Designing a minibinder against a bacterial heavy metal transporter

Target sequence, possibly a single domain of the transporter: MESVTLRVPNISCGHCVKTIQRVVLDEVPGVATVSGDHETKTVTITFDAPATLDAIVATMTEWNYAPDR

Starting minibinder: SLSNRQKRRIIRLIRRIAERIIRAIERYIRRNPEVSREAREFFRQEKRFLRQRLRRAERRAEDPRRVGRMAARSLGAMIEAVFFP

Structure prediction before any mutation:
Amino acid sequence: MESVTLRVPNISCGHCVKTIQRVVLDEVPGVATVSGDHETKTVTITFDAPATLDAIVATMTEWNYAPDR
Amino acid sequence: SLSNRQKRRIIRLIRRIAERIIRAIERYIRRNPEVSREAREFFRQEKRFLRQRLRRAERRAEDPRRVGRMAARSLGAMIEAVFFP
């Protein structure tokens, strides 16, 4: 089980965090949890195979929530 | 299986539908100043993204099923933020 915290500049409110949660959980098999904090503009994601960080980042980017590097 | 020309045609239809929905939401926001600043900011951001993303999808003749699902999620998020805060 891996965990990553990503800064996401386009987060502006709680709706953004809910969208990221829904999209990542729906689109990336192997993601266990997605939590976020719209005040700090961060999300924390836990995942195992077959999910990869690249797949998570690609999905978020597709939905206009590209994380900082 | 679909040709690239057929894929682009379907995506152009998706773009037209998305634009009509976006414009309807814009009219609602204009008439309803009680819509929060946060909801208006989210809508502007998501609208800009969806327009750009659909242009790219059409140019690249992406899979229209995937494009349609993506557009529906984006429009749903806009509706949720504006009408169901």

Every structure and every effect on binding described here is computed rather than measured.

1. What does S74I, in the binder's third helix, do? Result: It is predicted to strengthen binding greatly, and the mutant becomes the incumbent, the best design so far and the basis for further swaps. Serine only grazes target W63, whereas isoleucine rests against it, probably burying more of the aromatic ring. Elsewhere, binder Q45 and E46 gain hydrogen bonds to target Y65, binder E80 gains a salt bridge to target R22, and binder F49 leaves target E62.

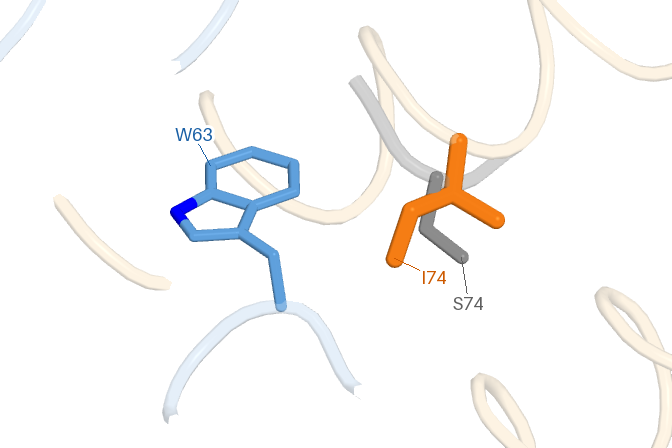
S74I beside target W63, with the old side chain gray, the new one orange and the target residue blue. Each close-up shows one of several predicted models, with close polar atoms joined by dashes; a bond that most other predictions lack is treated as absent in the text.

2. How does A77G/A81G, also in helix 3, fare? Result: The mutant is expected to be a much weaker binder and is dropped. Position 77 loses its light touch on target T19, position 81 keeps little contact with target H15, and binder E80 loses its salt bridge. Glycine removes a methyl group and tends to loosen helices, and either effect could contribute.

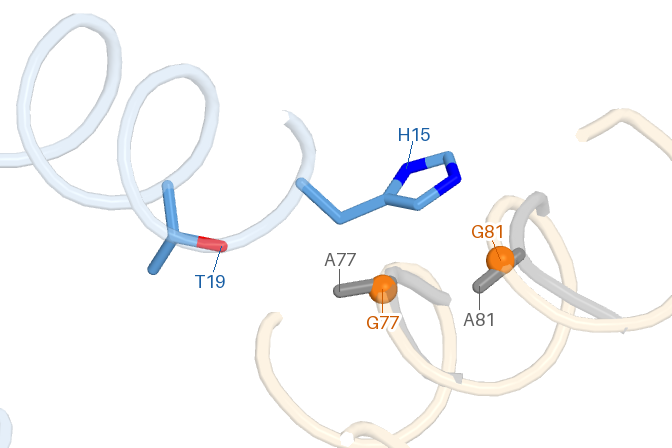
A77G/A81G with target H15 and T19.

3. What about A24L/E38D, in helices 1 and 2? Result: The pair is predicted to strengthen binding and is carried forward. Position 24 has no lasting target contact before or after. The shorter D38 stays against target C13 but loses a hydrogen bond to the backbone of target G14. Binder R73 gains packing with target D26, while binder F42 leaves C13. These contacts do not clearly explain the gain.

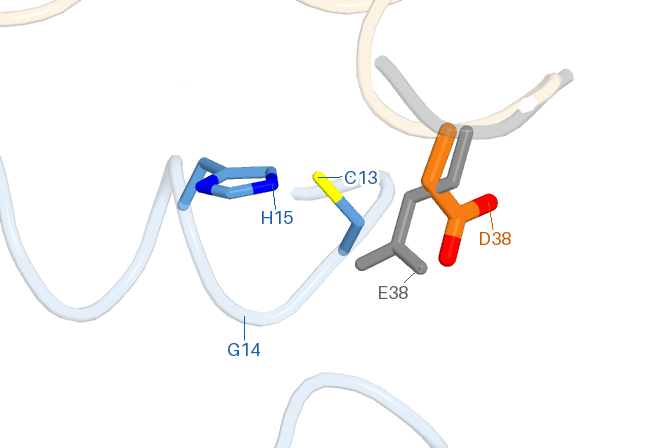
E38D with target C13, G14 and H15.

4. What follows from D38E/G68A, in helices 2 and 3? Result: Binding is predicted to weaken, so the incumbent stays. Either acid at 38 lies against target C13, which binder F42 now meets again, and position 68 remains out of steady contact. The cause of the loss is unclear.

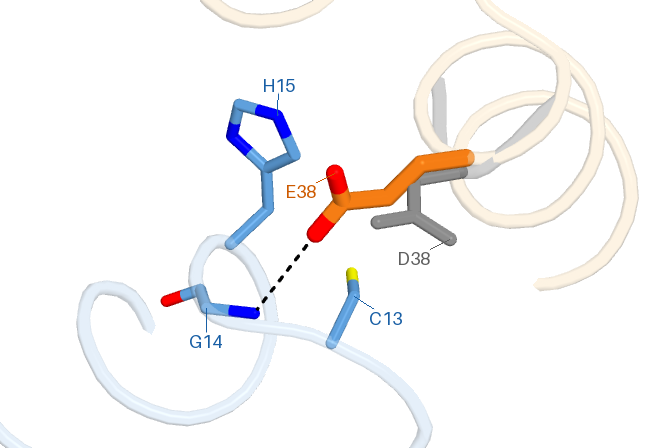
D38E with target C13, G14 and H15.

5. What does D38E/F83I, in the same helices, do? Result: This mutant is expected to be a weaker binder and is set aside. Binder E38 and F42 again meet target C13, and neither residue at 83 engages the target. D38E is common to both losses, but each time its partner could be responsible.

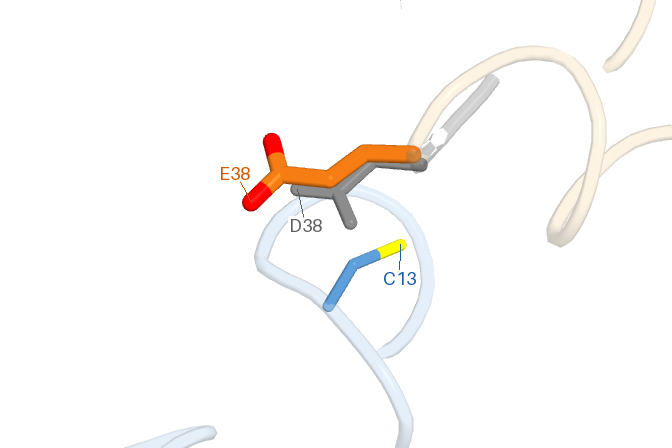
D38E beside target C13.

6. How does helix 2 respond to F42M/R53Q? Result: The swaps are predicted to weaken binding sharply and are discarded. In the incumbent, F42 lies against target H15 and C16, while R53 just brushes target E62. The mutant cannot be placed reliably on the target, so its contacts are unknown. Losing the rigid aromatic ring is a plausible cause, though it is not tested alone.

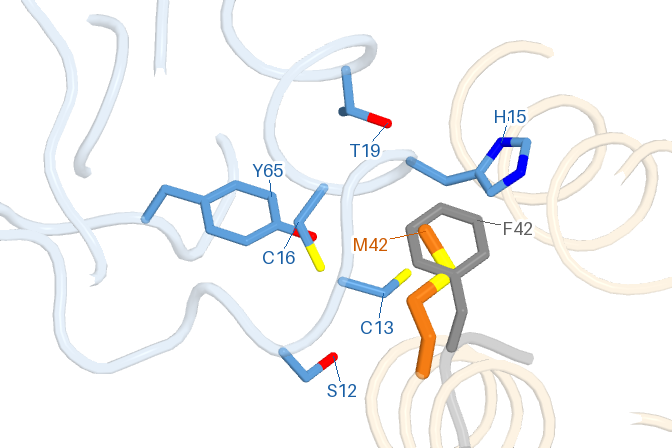
F42M with target C13, H15, C16 and their neighbors.

7. What happens with E46V/F49Y, also in helix 2? Result: A far weaker binder is expected, leaving the incumbent in place. Binder E46 had hydrogen-bonded to target Y65, and binder F49 had covered target W63 and N64. Valine's side chain cannot make that bond, and tyrosine adds a hydroxyl that may fit poorly, but with no dependable bound arrangement these remain guesses.

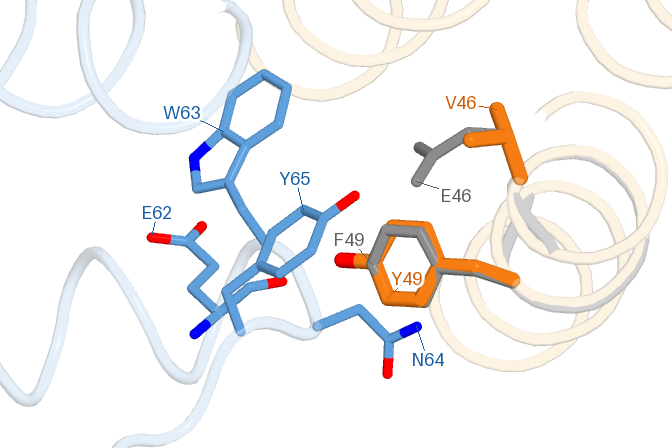
E46V/F49Y laid onto the earlier design's pose, with target E62, W63, N64 and Y65.

8. What is the effect of R66H/A81T in helix 3? Result: It is predicted to weaken binding and is not kept. At 66, a salt bridge to target E62 becomes a hydrogen bond, while threonine at 81 still meets target H15. The mostly neutral histidine may attract the acid less, or the branched threonine may suit the helix poorly.

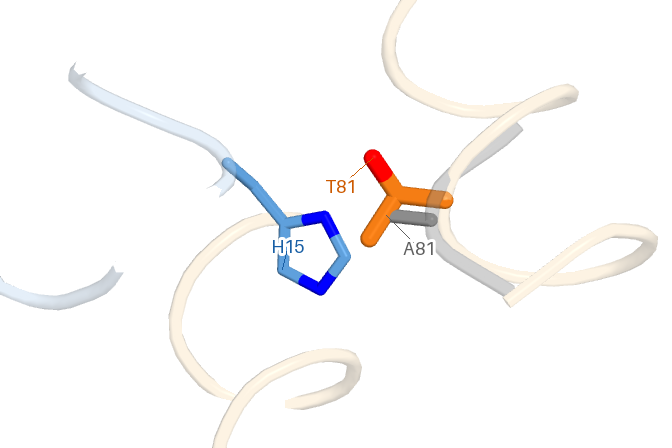
A81T beside target H15.

9. How does Q45N/F49I, in helix 2, compare? Result: The mutant is expected to bind much more weakly and is dropped. The incumbent's Q45 hydrogen-bonds to target Y65 and the backbone of target N10, and its F49 rests on target W63 and N64. The mutant's placement is uncertain. Asparagine may be too short, and isoleucine lacks a flat aromatic face.

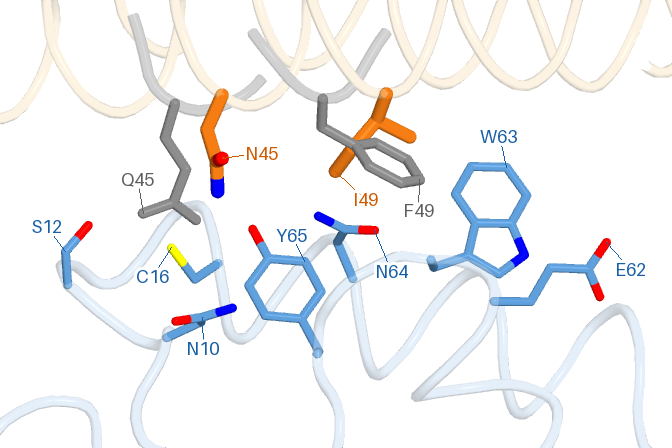
Q45N/F49I with target residues including N10, W63, N64 and Y65.

10. What comes of M70K/I74A in helix 3? Result: Binding is predicted to weaken greatly, and the incumbent stands. K70 keeps methionine's contact with target W63 and forms salt bridges to target E27 and E62, but A74 hardly reaches W63. Given the first mutant, the likely reading is that new charge pairs do not replace hydrophobic bulk at 74, though lysine may carry its own cost.

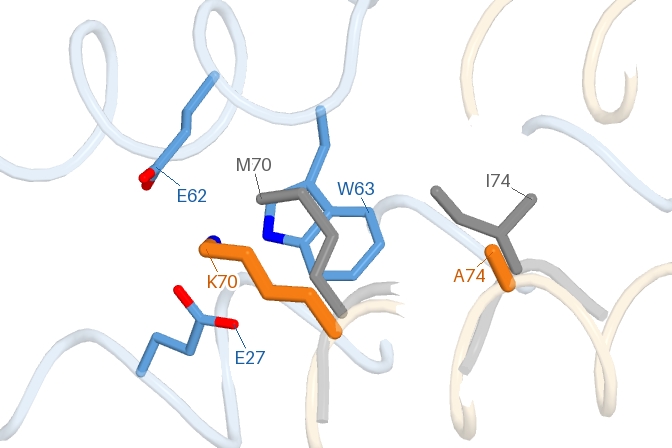
M70K/I74A with target E27, E62 and W63.

11. What does Q45Y/R73L, across helices 2 and 3, bring? Result: A much weaker binder is expected, so neither swap is kept. Y45 hydrogen-bonds to target N10 and N64 and lies against target Y65, but loses glutamine's bond to Y65. L73 meets target R22 and V23, giving up target W63 and the salt bridge to target D26. Binder E80 also loses its bridge to R22. The lost polar pairings may outweigh tyrosine's added contacts.

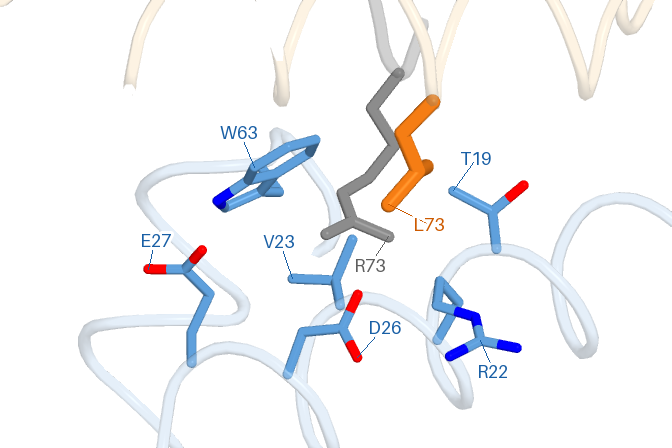
R73L with target residues including R22, V23, D26 and W63.

12. What about A81H alone, late in helix 3? Result: It is predicted to weaken binding severely and is rejected. Alanine sits against target H15, whereas the mutant yields no trustworthy model of the complex. The site probably lacks room for a ring.

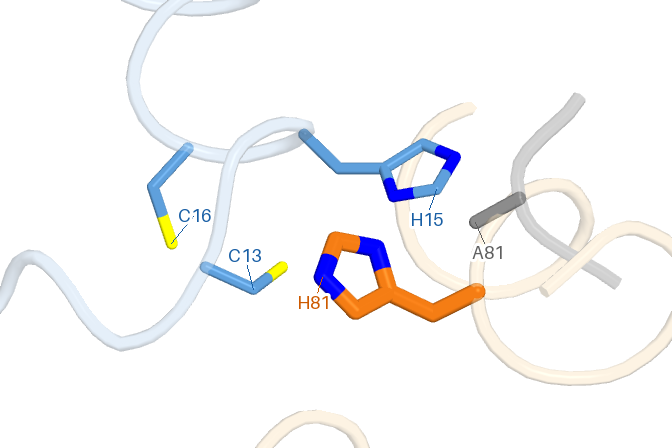
A81H with target C13, H15 and C16.

13. How does D38E/R53M, in helix 2, fare? Result: The mutant is expected to be a stronger binder and becomes the incumbent. Position 38 stays against target C13, and M53 loses arginine's faint contact with target E62. Binder F42 regains C13, binder R66 adds a salt bridge to target E27, and binder R73 loses packing with target D26 while keeping that salt bridge. Since D38E also appears in two losing mutants, R53M may be helping indirectly, but it is never isolated.

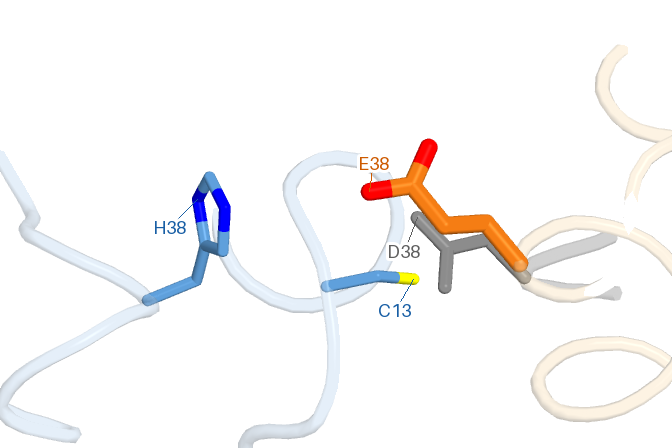
D38E with target C13 and H38.

14. What does M70Y/R73K do in helix 3? Result: The pair is predicted to weaken binding greatly and is dropped. Y70 keeps target E62 and W63 and adds a hydrogen bond to E62. K73 retains W63 and pairs with target D26 and E27 but leaves target V23, while binder R66 loses its bridge to E27. Poorer coverage of V23 or an awkward fit for the stiffer tyrosine could be responsible.

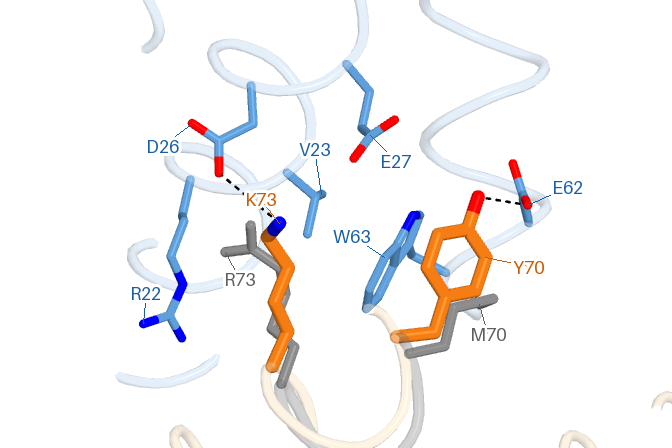
M70Y/R73K with target residues including V23, D26, E27, E62 and W63.

15. What follows from Q45D/R66K, in helices 2 and 3? Result: The mutant is expected to be a far weaker binder, and the incumbent stays. D45 loses the hydrogen bonds to target N10 and Y65 and only skims target S12. K66 still pairs with target E62 but no longer with target E27. Both side chains are shorter, so reach may matter.

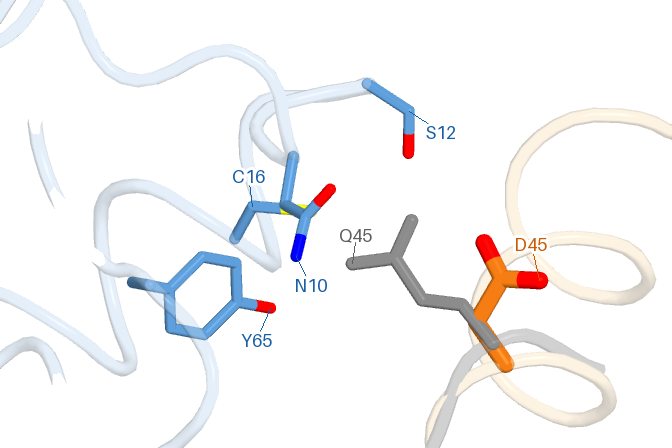
Q45D with target N10, S12, C16 and Y65.

16. How does helix 2 take Q45L/E46M? Result: Much weaker binding is predicted, and the swaps are discarded. L45 leans on target Y65 and M46 scarcely meets it, while binder R73 regains packing with target D26. The hydrogen bonds from both positions disappear, suggesting that these target loops prefer polar partners.

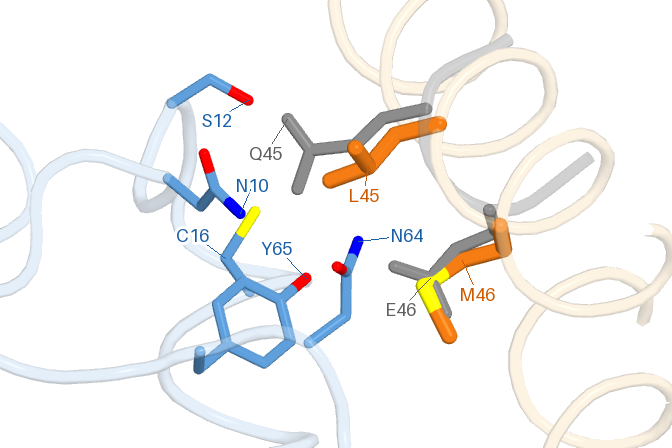
Q45L/E46M with target residues including N10, N64 and Y65.

17. What is the effect of E46K alone, in helix 2? Result: It is predicted to weaken binding and is not kept. Lysine, like glutamate, hydrogen-bonds to target Y65, so the contacts do not explain the loss. The reversed charge or a different bond geometry may be less suitable.

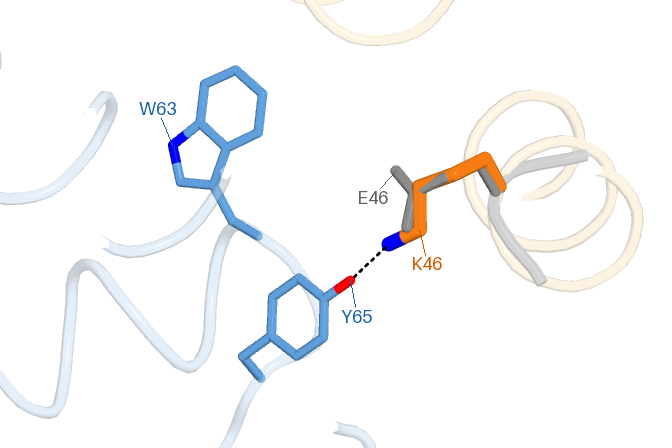
E46K with target W63 and Y65.

18. What happens with R73W in helix 3? Result: A much weaker binder is expected, and the incumbent holds. Tryptophan lies against target V23, D26 and W63 but cannot form arginine's salt bridge to D26. This single swap suggests that packing here is no substitute for a positive charge.

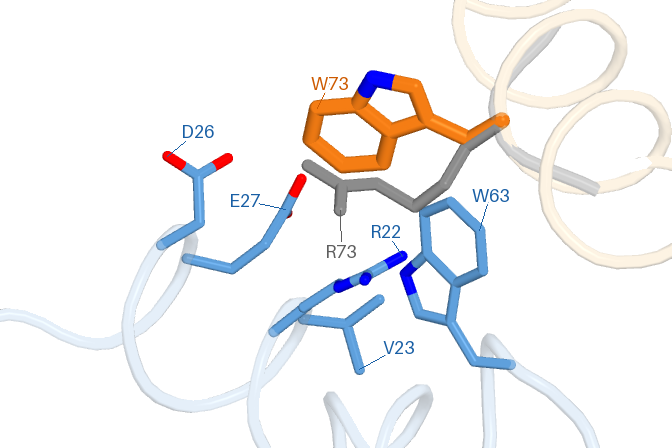
R73W with target R22, V23, D26, E27 and W63.

19. How does I74L/A77T, in helix 3, compare? Result: Binding is predicted to weaken, so neither swap is adopted. L74 still rests on target W63, and T77, like alanine, only grazes target T19. With the contacts unchanged, the cause may lie in leucine's shape or threonine's lower helix preference.

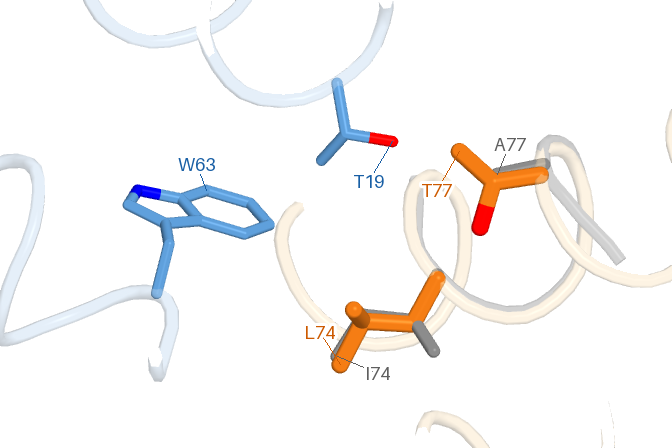
I74L/A77T with target T19 and W63.

The best design carries A24L/R53M/S74I, with position 38 back at glutamate. Its interface is modelled with confidence, and it is predicted to bind far more strongly than the starting design.

Final sequence: SLSNRQKRRIIRLIRRIAERIIRLIERYIRRNPEVSREAREFFRQEKRFLRQMLRRAERRAEDPRRVGRMAARILGAMIEAVFFP

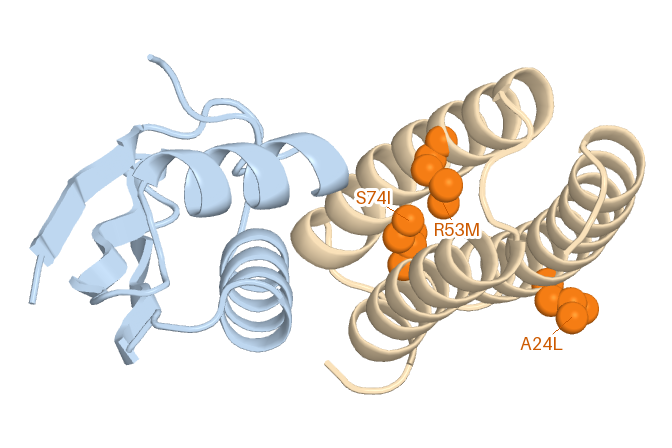
The final complex, with the target pale blue, the binder pale orange and the side chains changed by A24L/R53M/S74I as orange spheres.

What does this target want from a binder? The predictions favor hydrophobic cover for target W63 from binder F49, M70 and I74, with isoleucine at 74 the only gain traced to a single swap. Beside that patch they favor arginines: binder R66 pairs with target E27 and E62, and binder R73 pairs with target D26 while lying against target V23 and W63.

At the target loops, they favor polar side chains with enough reach, namely binder Q45 for target N10 and Y65, and binder E46 for Y65. Around target C13, H15 and C16, they favor an aromatic binder F42, accompanied by E38, and a small alanine at 81.

The predictions argue most directly against a bulky ring at binder position 81, tryptophan at 73 and lysine at 46. Paired swaps also caution against glycines at 77 and 81, shrinking 74, shortening 45, making 45 and 46 nonpolar, and replacing either interface phenylalanine. Extra contacts alone do not ensure stronger predicted binding.